The target was a YdhG-like domain-containing protein from Leifsonia.

Target sequence: MARGVEADTVEEYLDRIGEPFSAALRTVRDRIVELLPEAEQVISYRVPVFRYHGRGLIGLSATAKECSLLLMSPPAAAALDGTLSEGSFSGATLHFPPDAPLGVDTLRTIIAYRVAEAAR

Starting nanobody, numbered sequentially along the chain: QLQLVESGGGLVQAGGSLRLSCTASGSTFFIGWFRQGPGKEREFVAYINVGIDKTMYADSVKGRFTISRDNAKNTLYLQMNSLKSEDTAVYYCAAVDDNSPDVKLVWGKGTRVTVSS

In silico complex, binder last:
């Protein structure tokens, strides 16, 4: 079970996550940056979170067994469950193995939904 | 860049129907309707995620509103039936430009809908 990772920055968090999970999370993080360059990357609840217009939009984490994309929206997870070609949902978390990092099309779909939800 | 033009707003009696249109100047990945009622925050109404061909509705409009597209006209429609006074709002079309590498919403200017009792 993952111990709390003490990190003040996303880069520090990724440095402290062991391989192969660190590389997989970096791949997904870099894809998110391309898709949502305006997002601020912060540590929140001891994990990387992308904030968009003052709101936590999505997050990243890993355990000893798998990587996770945190949707931070139960309605978004419910709407998208069964419609994605990769990953598996558990609540508002999309789990993926480190040897199959989430692709751009999956991330684009999730981010578009979350950006639309965050629009006020 | 991508531009969106809404039309079809107006005054309608409660229980009536109205159809809104949104014409896009280019290919969209994610297109939908939002609304802002008097003294309220802008809220989601309905959208189509074109990448996965999925439609979604806010709970407050489910069963009464229907979103659809005419690809030949590059136009999104919102059919609003059984209208209520609480549906009074400025309705905005919003989309993600399919040709852009980033996910950023583009907004129309809005069209006004007033539902009288």
């Amino acid at each position: 079970m993952a111990r709390g990772v003490e990190a003040d920055t996303v880069e520090e968090y990724l440095d402290r996550i062991g391989e192969p999970f660190s590389a997989a999370l970096r791949t997904v993080r870099d894809r998110i940056v391309e898709l949502l360059p305006e997002a601020e990357q912060v540590i929140s609840y001891r994990v990387p979170v992308f904030r968009y217009h003052g709101r936590g939009l999505i997050g990243l984490s890993a355990t000893a067994k798998e990587c996770s994309l945190l949707l931070m929206s139960p309605p978004a997870a419910a709407a998208l469950d069964g419609t994605l070609s990769e990953g598996s949902f558990s609540g508002a978390t999309l789990h993926f193995p480190p040897d199959a990092p989430l692709g751009v099309d999956t991330l684009r779909t999730i981010i578009a939904y979350r950006v639309a939800e965050a629009a006020r | 860049q991508l531009q969106l033009v809404e039309s079809g707003g107006g005054l309608v009696q409660a229980g009536g129907s109205l159809r809104l249109s949104c014409t896009a100047s280019g290919s969209t990945f994610f297109i939908g309707w939002f609304r802002q009622g008097p003294g309220k925050e802008r809220e989601f109404v309905a959208y189509i995620n074109v990448g996965i061909d999925k439609t979604m509705y806010a709970d407050s409009v489910k069963g009464r509103f229907t979103i659809s597209r005419d690809n030949a006209k590059n136009t999104l429609y919102l059919q609003m039936n059984s209208l209520k006074s609480e549906d009074t709002a400025v309705y905005y079309c919003a989309a993600v430009d399919d040709n852009s590498p980033d996910v950023k919403l583009v907004w129309g200017k809005g069209t006004r809908v007033t539902v009288s009792s």

All structures were predicted, and every change in binding was computed from them rather than measured.

## Variant 1: D102T

The CDR3 mutation D102T ranked better than the starting design and became the parent. Aspartate had contacted target L35 and P37, whereas threonine touched only P37. Binder Y47 gained target A116, and binder K104 lost its salt bridge to target E38. A neutral side chain may have suited these nonpolar neighbors better.

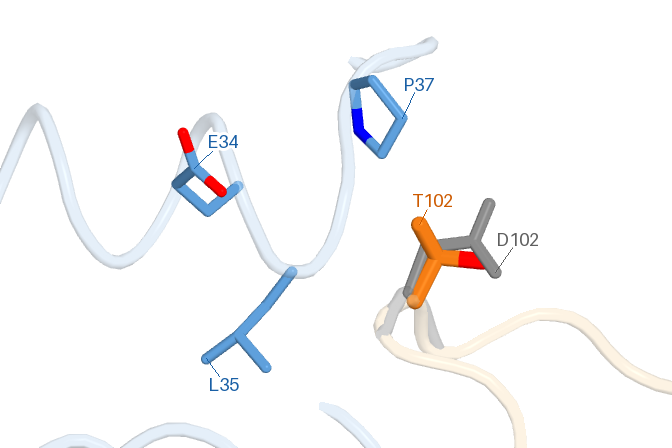
D102T is shown with the old side chain in gray, the new one in orange and target E34, L35 and P37 in blue. In every panel, a dashed line is a polar contact in that particular model; the text counts only contacts that most of the models share.

## Variant 2: M56Y and D97P

Together, M56Y in CDR2 and D97P in CDR3 ranked worse than the parent. Methionine had rested against target P75 and Y113, while tyrosine met A79 and T83 instead. Proline lost the aspartate's marginal contact with target R108, and binder F29, F34 and Y47 each lost a contact. Neither mutation could be blamed individually.

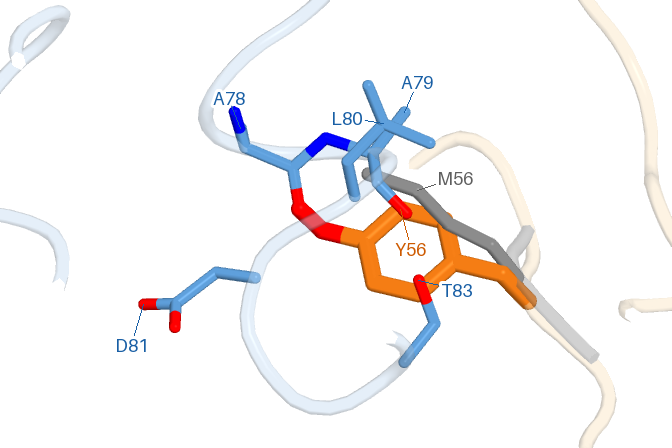
M56Y is shown near target A79, L80 and T83, with the old binder laid onto the new pose.

## Variant 3: V103R

The calculation strongly disfavored V103R. This CDR3 valine had nestled among target L35, R108, I111, A112 and V115, with a backbone-to-backbone hydrogen bond to L35. No reliable pose emerged with arginine, which was probably too long and too charged for this largely hydrophobic pocket.

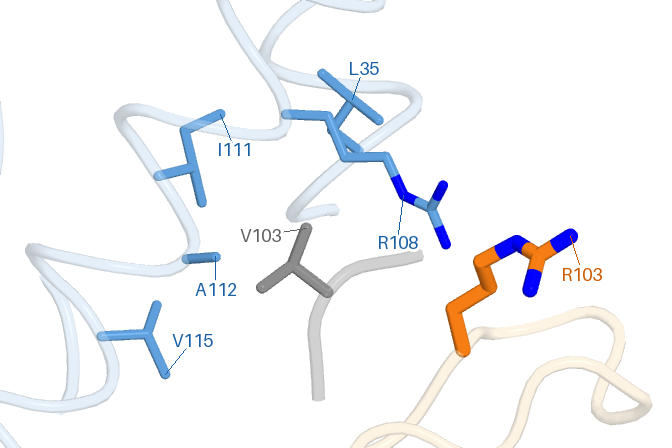
V103R is overlaid on the parent's pose among target L35, R108, I111, A112 and V115.

## Variant 4: V103D

V103D was far less likely to bind, by the model, and could not be placed with confidence. Aspartate is close to valine in size, so the likely cost was burying a charge against target L35, I111 and V115.

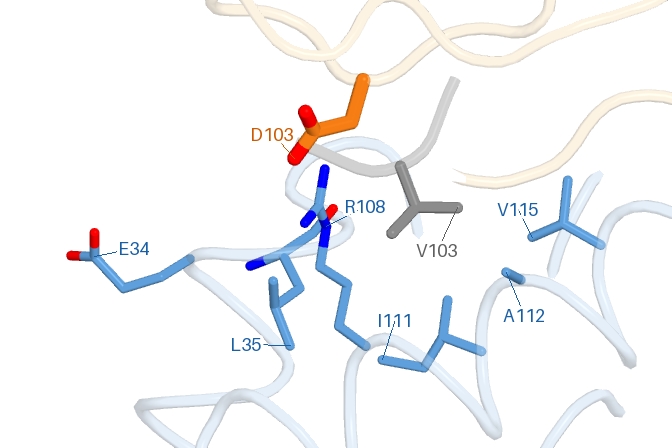
V103D is overlaid on the parent's pose near target L35, I111 and V115.

## Variant 5: Y47H and D98L

Combining Y47H, at the start of CDR2, with D98L in CDR3 gave a lower-ranked variant. Histidine kept the tyrosine's contact with target Y113 but lost A116. Leucine only grazed target R108, where aspartate had formed a salt bridge and a backbone hydrogen bond. Binder F30 also lost target A112 and Y113. Either mutation could have been responsible.

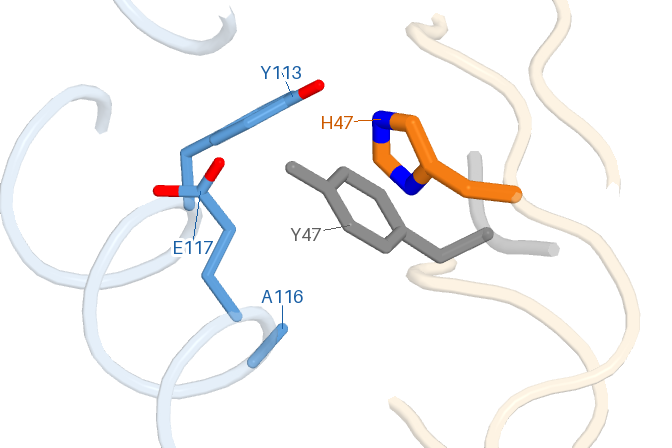
Y47H is shown beside target Y113, A116 and E117.

## Variant 6: V103F

V103F ranked far below the parent and yielded no dependable pose. Phenylalanine preserved the hydrophobic character of the position, suggesting that the space valine had filled between target L35, I111 and V115 was too tight for a ring.

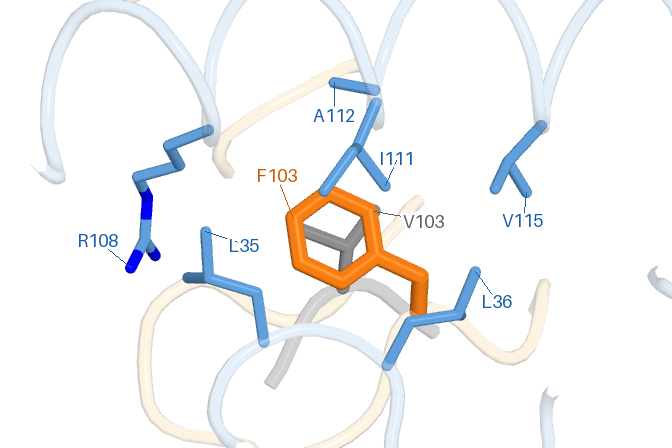
V103F is shown among target L35, R108, I111 and V115.

## Variant 7: P101D

With P101D, the nanobody was expected to be a much weaker binder. Proline had only brushed target E34 and L35, and the variant's pose was uncertain, so contacts did not explain the result. The rigid ring may have held CDR3 in a shape that seated binder V103.

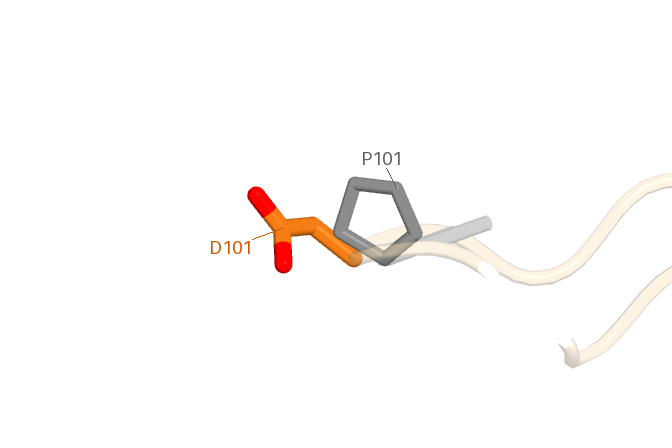
P101D is shown with no target residue close enough to be drawn.

## Variant 8: M56R

M56R was disfavored by the calculation. Arginine found no stable partner to replace the methionine's contacts with target P75 and Y113. Binder Y47 also lost target A116, and binder V103 lost its packing against target L35. The proline and tyrosine rings probably suited a flexible, nonpolar neighbor better than a charged one.

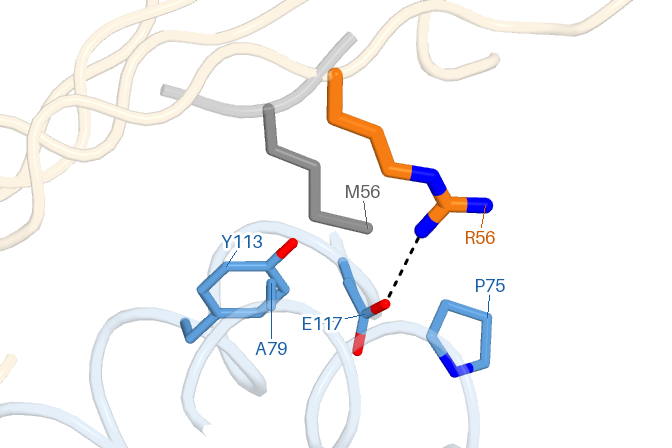
M56R is shown near target P75, A79, Y113 and E117.

## Variant 9: F29S

The CDR1 mutation F29S ranked far higher and was carried forward alongside D102T. Phenylalanine had lain against target R108, T109 and A112, while serine made no persistent contact. Binder D98 also lost its salt bridge and hydrogen bond to target R108. In exchange, binder E41 gained a salt bridge to target R120, binder K54 a backbone hydrogen bond to target Y113, and binder M56 a contact with target E117. Removing the ring may have let the rest of the interface settle more favorably.

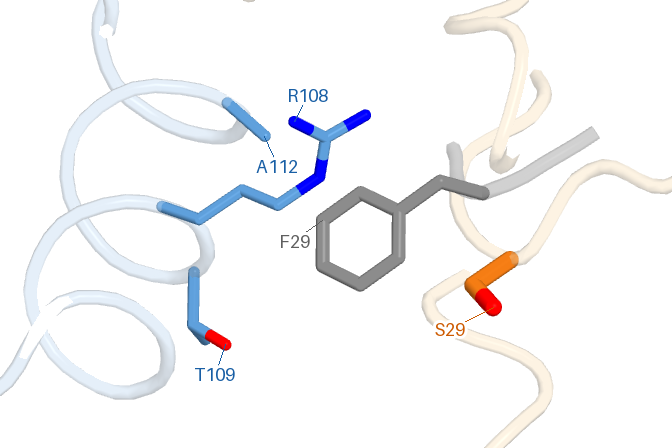
F29S is shown beside target R108, T109 and A112.

## Variant 10: L105F

L105F, late in CDR3, ranked worse than the new parent. Phenylalanine retained the leucine's contact with target V115 and added A116, but the hydrogen bond between binder K54 and target Y113 disappeared. The extra bulk may have disturbed the fit along this target helix.

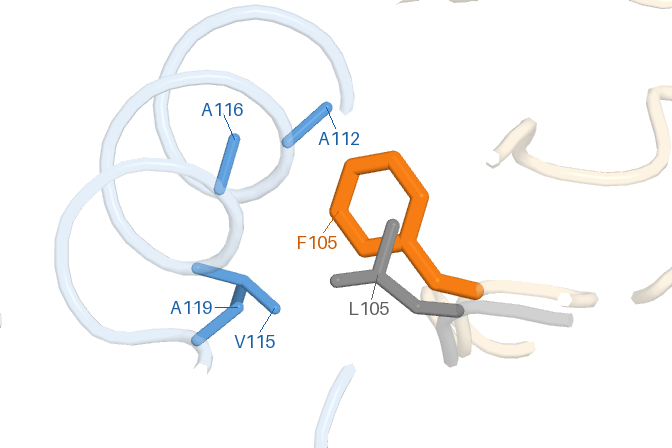
L105F is shown against target A112, V115, A116 and A119.

## Variant 11: D98S and T102S

The CDR3 pair D98S and T102S was strongly disfavored by the calculation. Binder position 98 lost its slight contact with target R108, while binder S102 touched target L35 as well as P37. Despite some gains elsewhere, binder N49 and K54 lost their interactions with target Y113, and binder Y47 lost target A116. These indirect losses may have mattered, but they could not be assigned to either mutation.

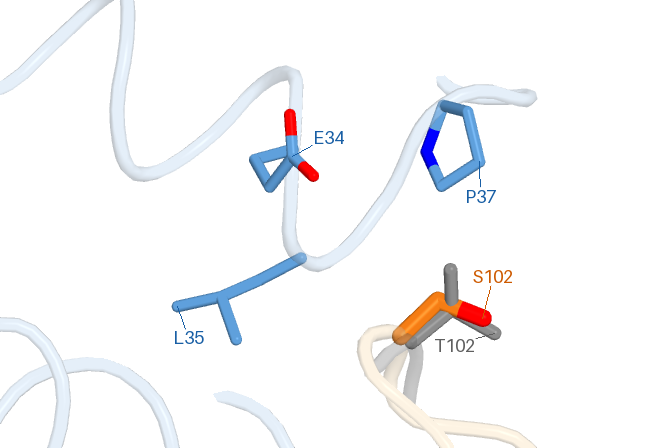
T102S is shown near target E34, L35 and P37.

## Variant 12: I52L and S100N

I52L in CDR2 and S100N in CDR3 together made binding more likely, by the model, and both entered the parent. Leucine kept the contact with target T83, and asparagine kept the backbone hydrogen bond to target R108. The gains lay elsewhere: binder Y47 met target A112 and hydrogen-bonded to its backbone, and binder P101 formed a backbone hydrogen bond to target R108. The pair may have refined the seating of the loops, although their contributions were not separated.

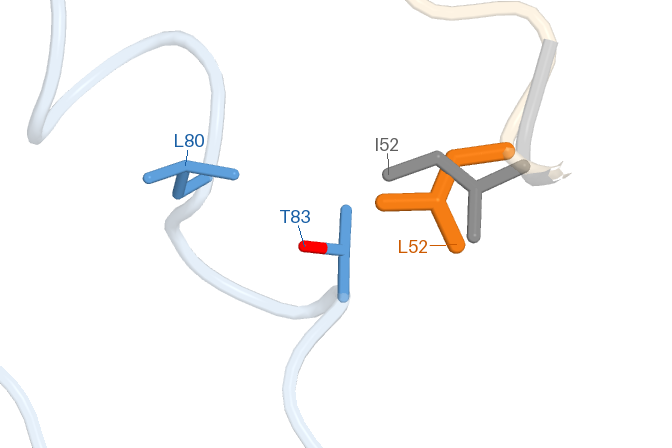
I52L is shown beside target L80 and T83.

## Variant 13: N49I

N49I in CDR2 ranked far worse than the updated parent. Asparagine had sat against target Y113, whereas isoleucine only skimmed target L80 and T109. Binder Y47 lost both interactions with target A112, and binder K54 lost its hydrogen bond to target Y113. A branched, nonpolar side chain apparently fitted poorly among these polar groups.

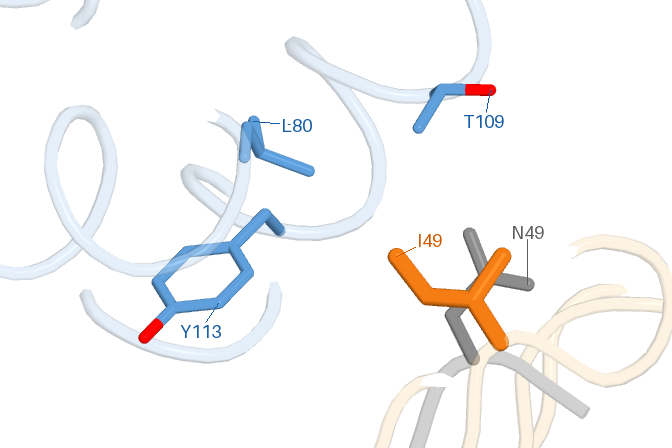
N49I is shown near target L80, T109 and Y113.

## Variant 14: V103W

A much weaker binder was expected from V103W, for which no convincing pose was obtained. Tryptophan presumably overfilled the valine's pocket between target L35 and I111. Taken with arginine, aspartate and phenylalanine, it pointed to a site that required both compactness and hydrophobicity.

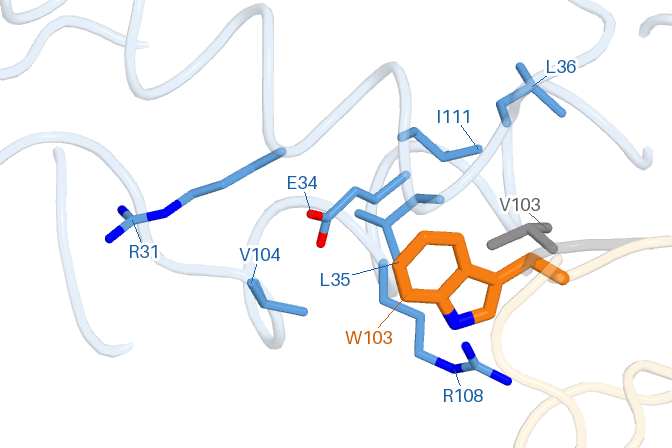
V103W is overlaid on the parent's pose near target E34, L35, R108 and I111.

## Variant 15: L105V

L105V ranked far lower than the parent. Valine still touched target V115, but binder R42 and Y47 lost their hydrogen bonds to the backbones of target R120 and A112, respectively. Since phenylalanine had also fared worse, leucine may have provided the best spacing from the helix.

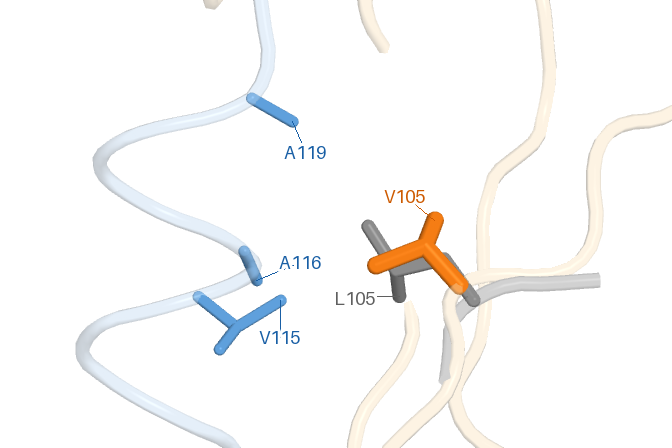
L105V is shown against target V115, A116 and A119.

## Variant 16: L52D

The calculation heavily disfavored L52D. Aspartate remained in contact with target T83, but the pose shifted. Binder F30 lost target T109 and A112, and binder F34 lost target A119, while new contacts from binder M56 and L105 evidently did not compensate. A charge may have been poorly tolerated where leucine had offered a nonpolar surface.

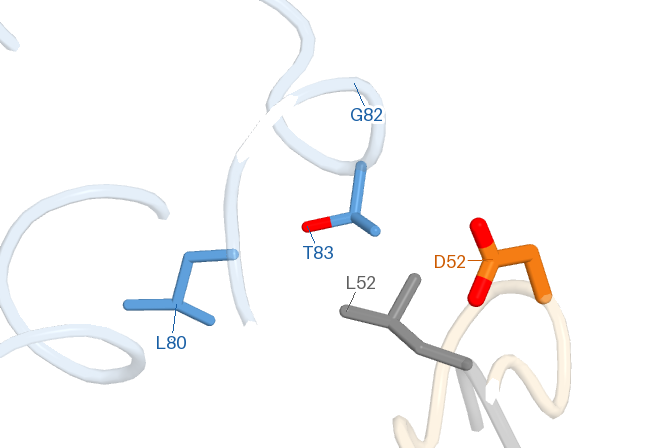
L52D is shown near target L80, G82 and T83.

## Final design and target preferences

Variant 12, carrying F29S, I52L, S100N and D102T, was the best overall. It ranked far above the starting design, and its interface was predicted with confidence.

Final sequence: QLQLVESGGGLVQAGGSLRLSCTASGSTSFIGWFRQGPGKEREFVAYINVGLDKTMYADSVKGRFTISRDNAKNTLYLQMNSLKSEDTAVYYCAAVDDNNPTVKLVWGKGTRVTVSS

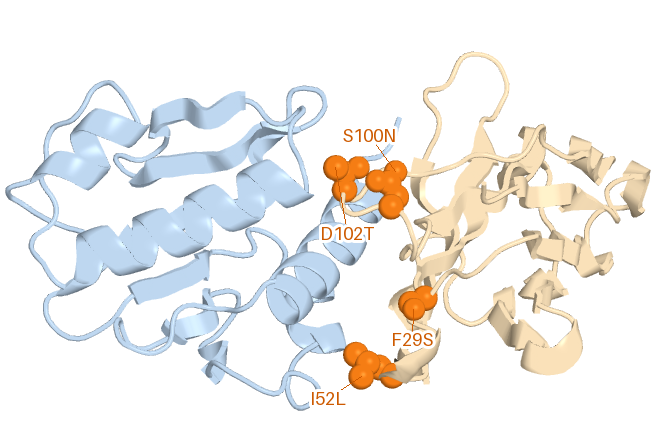
The final complex is shown with the target in pale blue, the binder in pale orange and the side chains that differ from the start as orange spheres.

The predictions favored a binder that covered the target's helical face from R108 to E117 and reached A119 and R120 beyond it. Binder F30, F34, Y47 and W107 laid aromatic rings over target A112, Y113, A116 and A119. Polar contacts secured both ends, with backbone hydrogen bonds from binder D97, N100 and P101 to target R108, and binder E41 and R42 engaging target R120.

On the binder, the model preferred a compact, hydrophobic valine at 103, proline at 101, leucine at 105 and threonine over aspartate at 102. In CDR2, it favored a small polar asparagine at 49, an aliphatic side chain at 52 and a flexible methionine at 56. At 29, a small serine outranked an aromatic ring that made more contact. The predictions argued against charge at 52, 56 or 103, aromatic bulk at 29, 103 or 105, shortening the side chain at 105, and the substitutions N49I and P101D.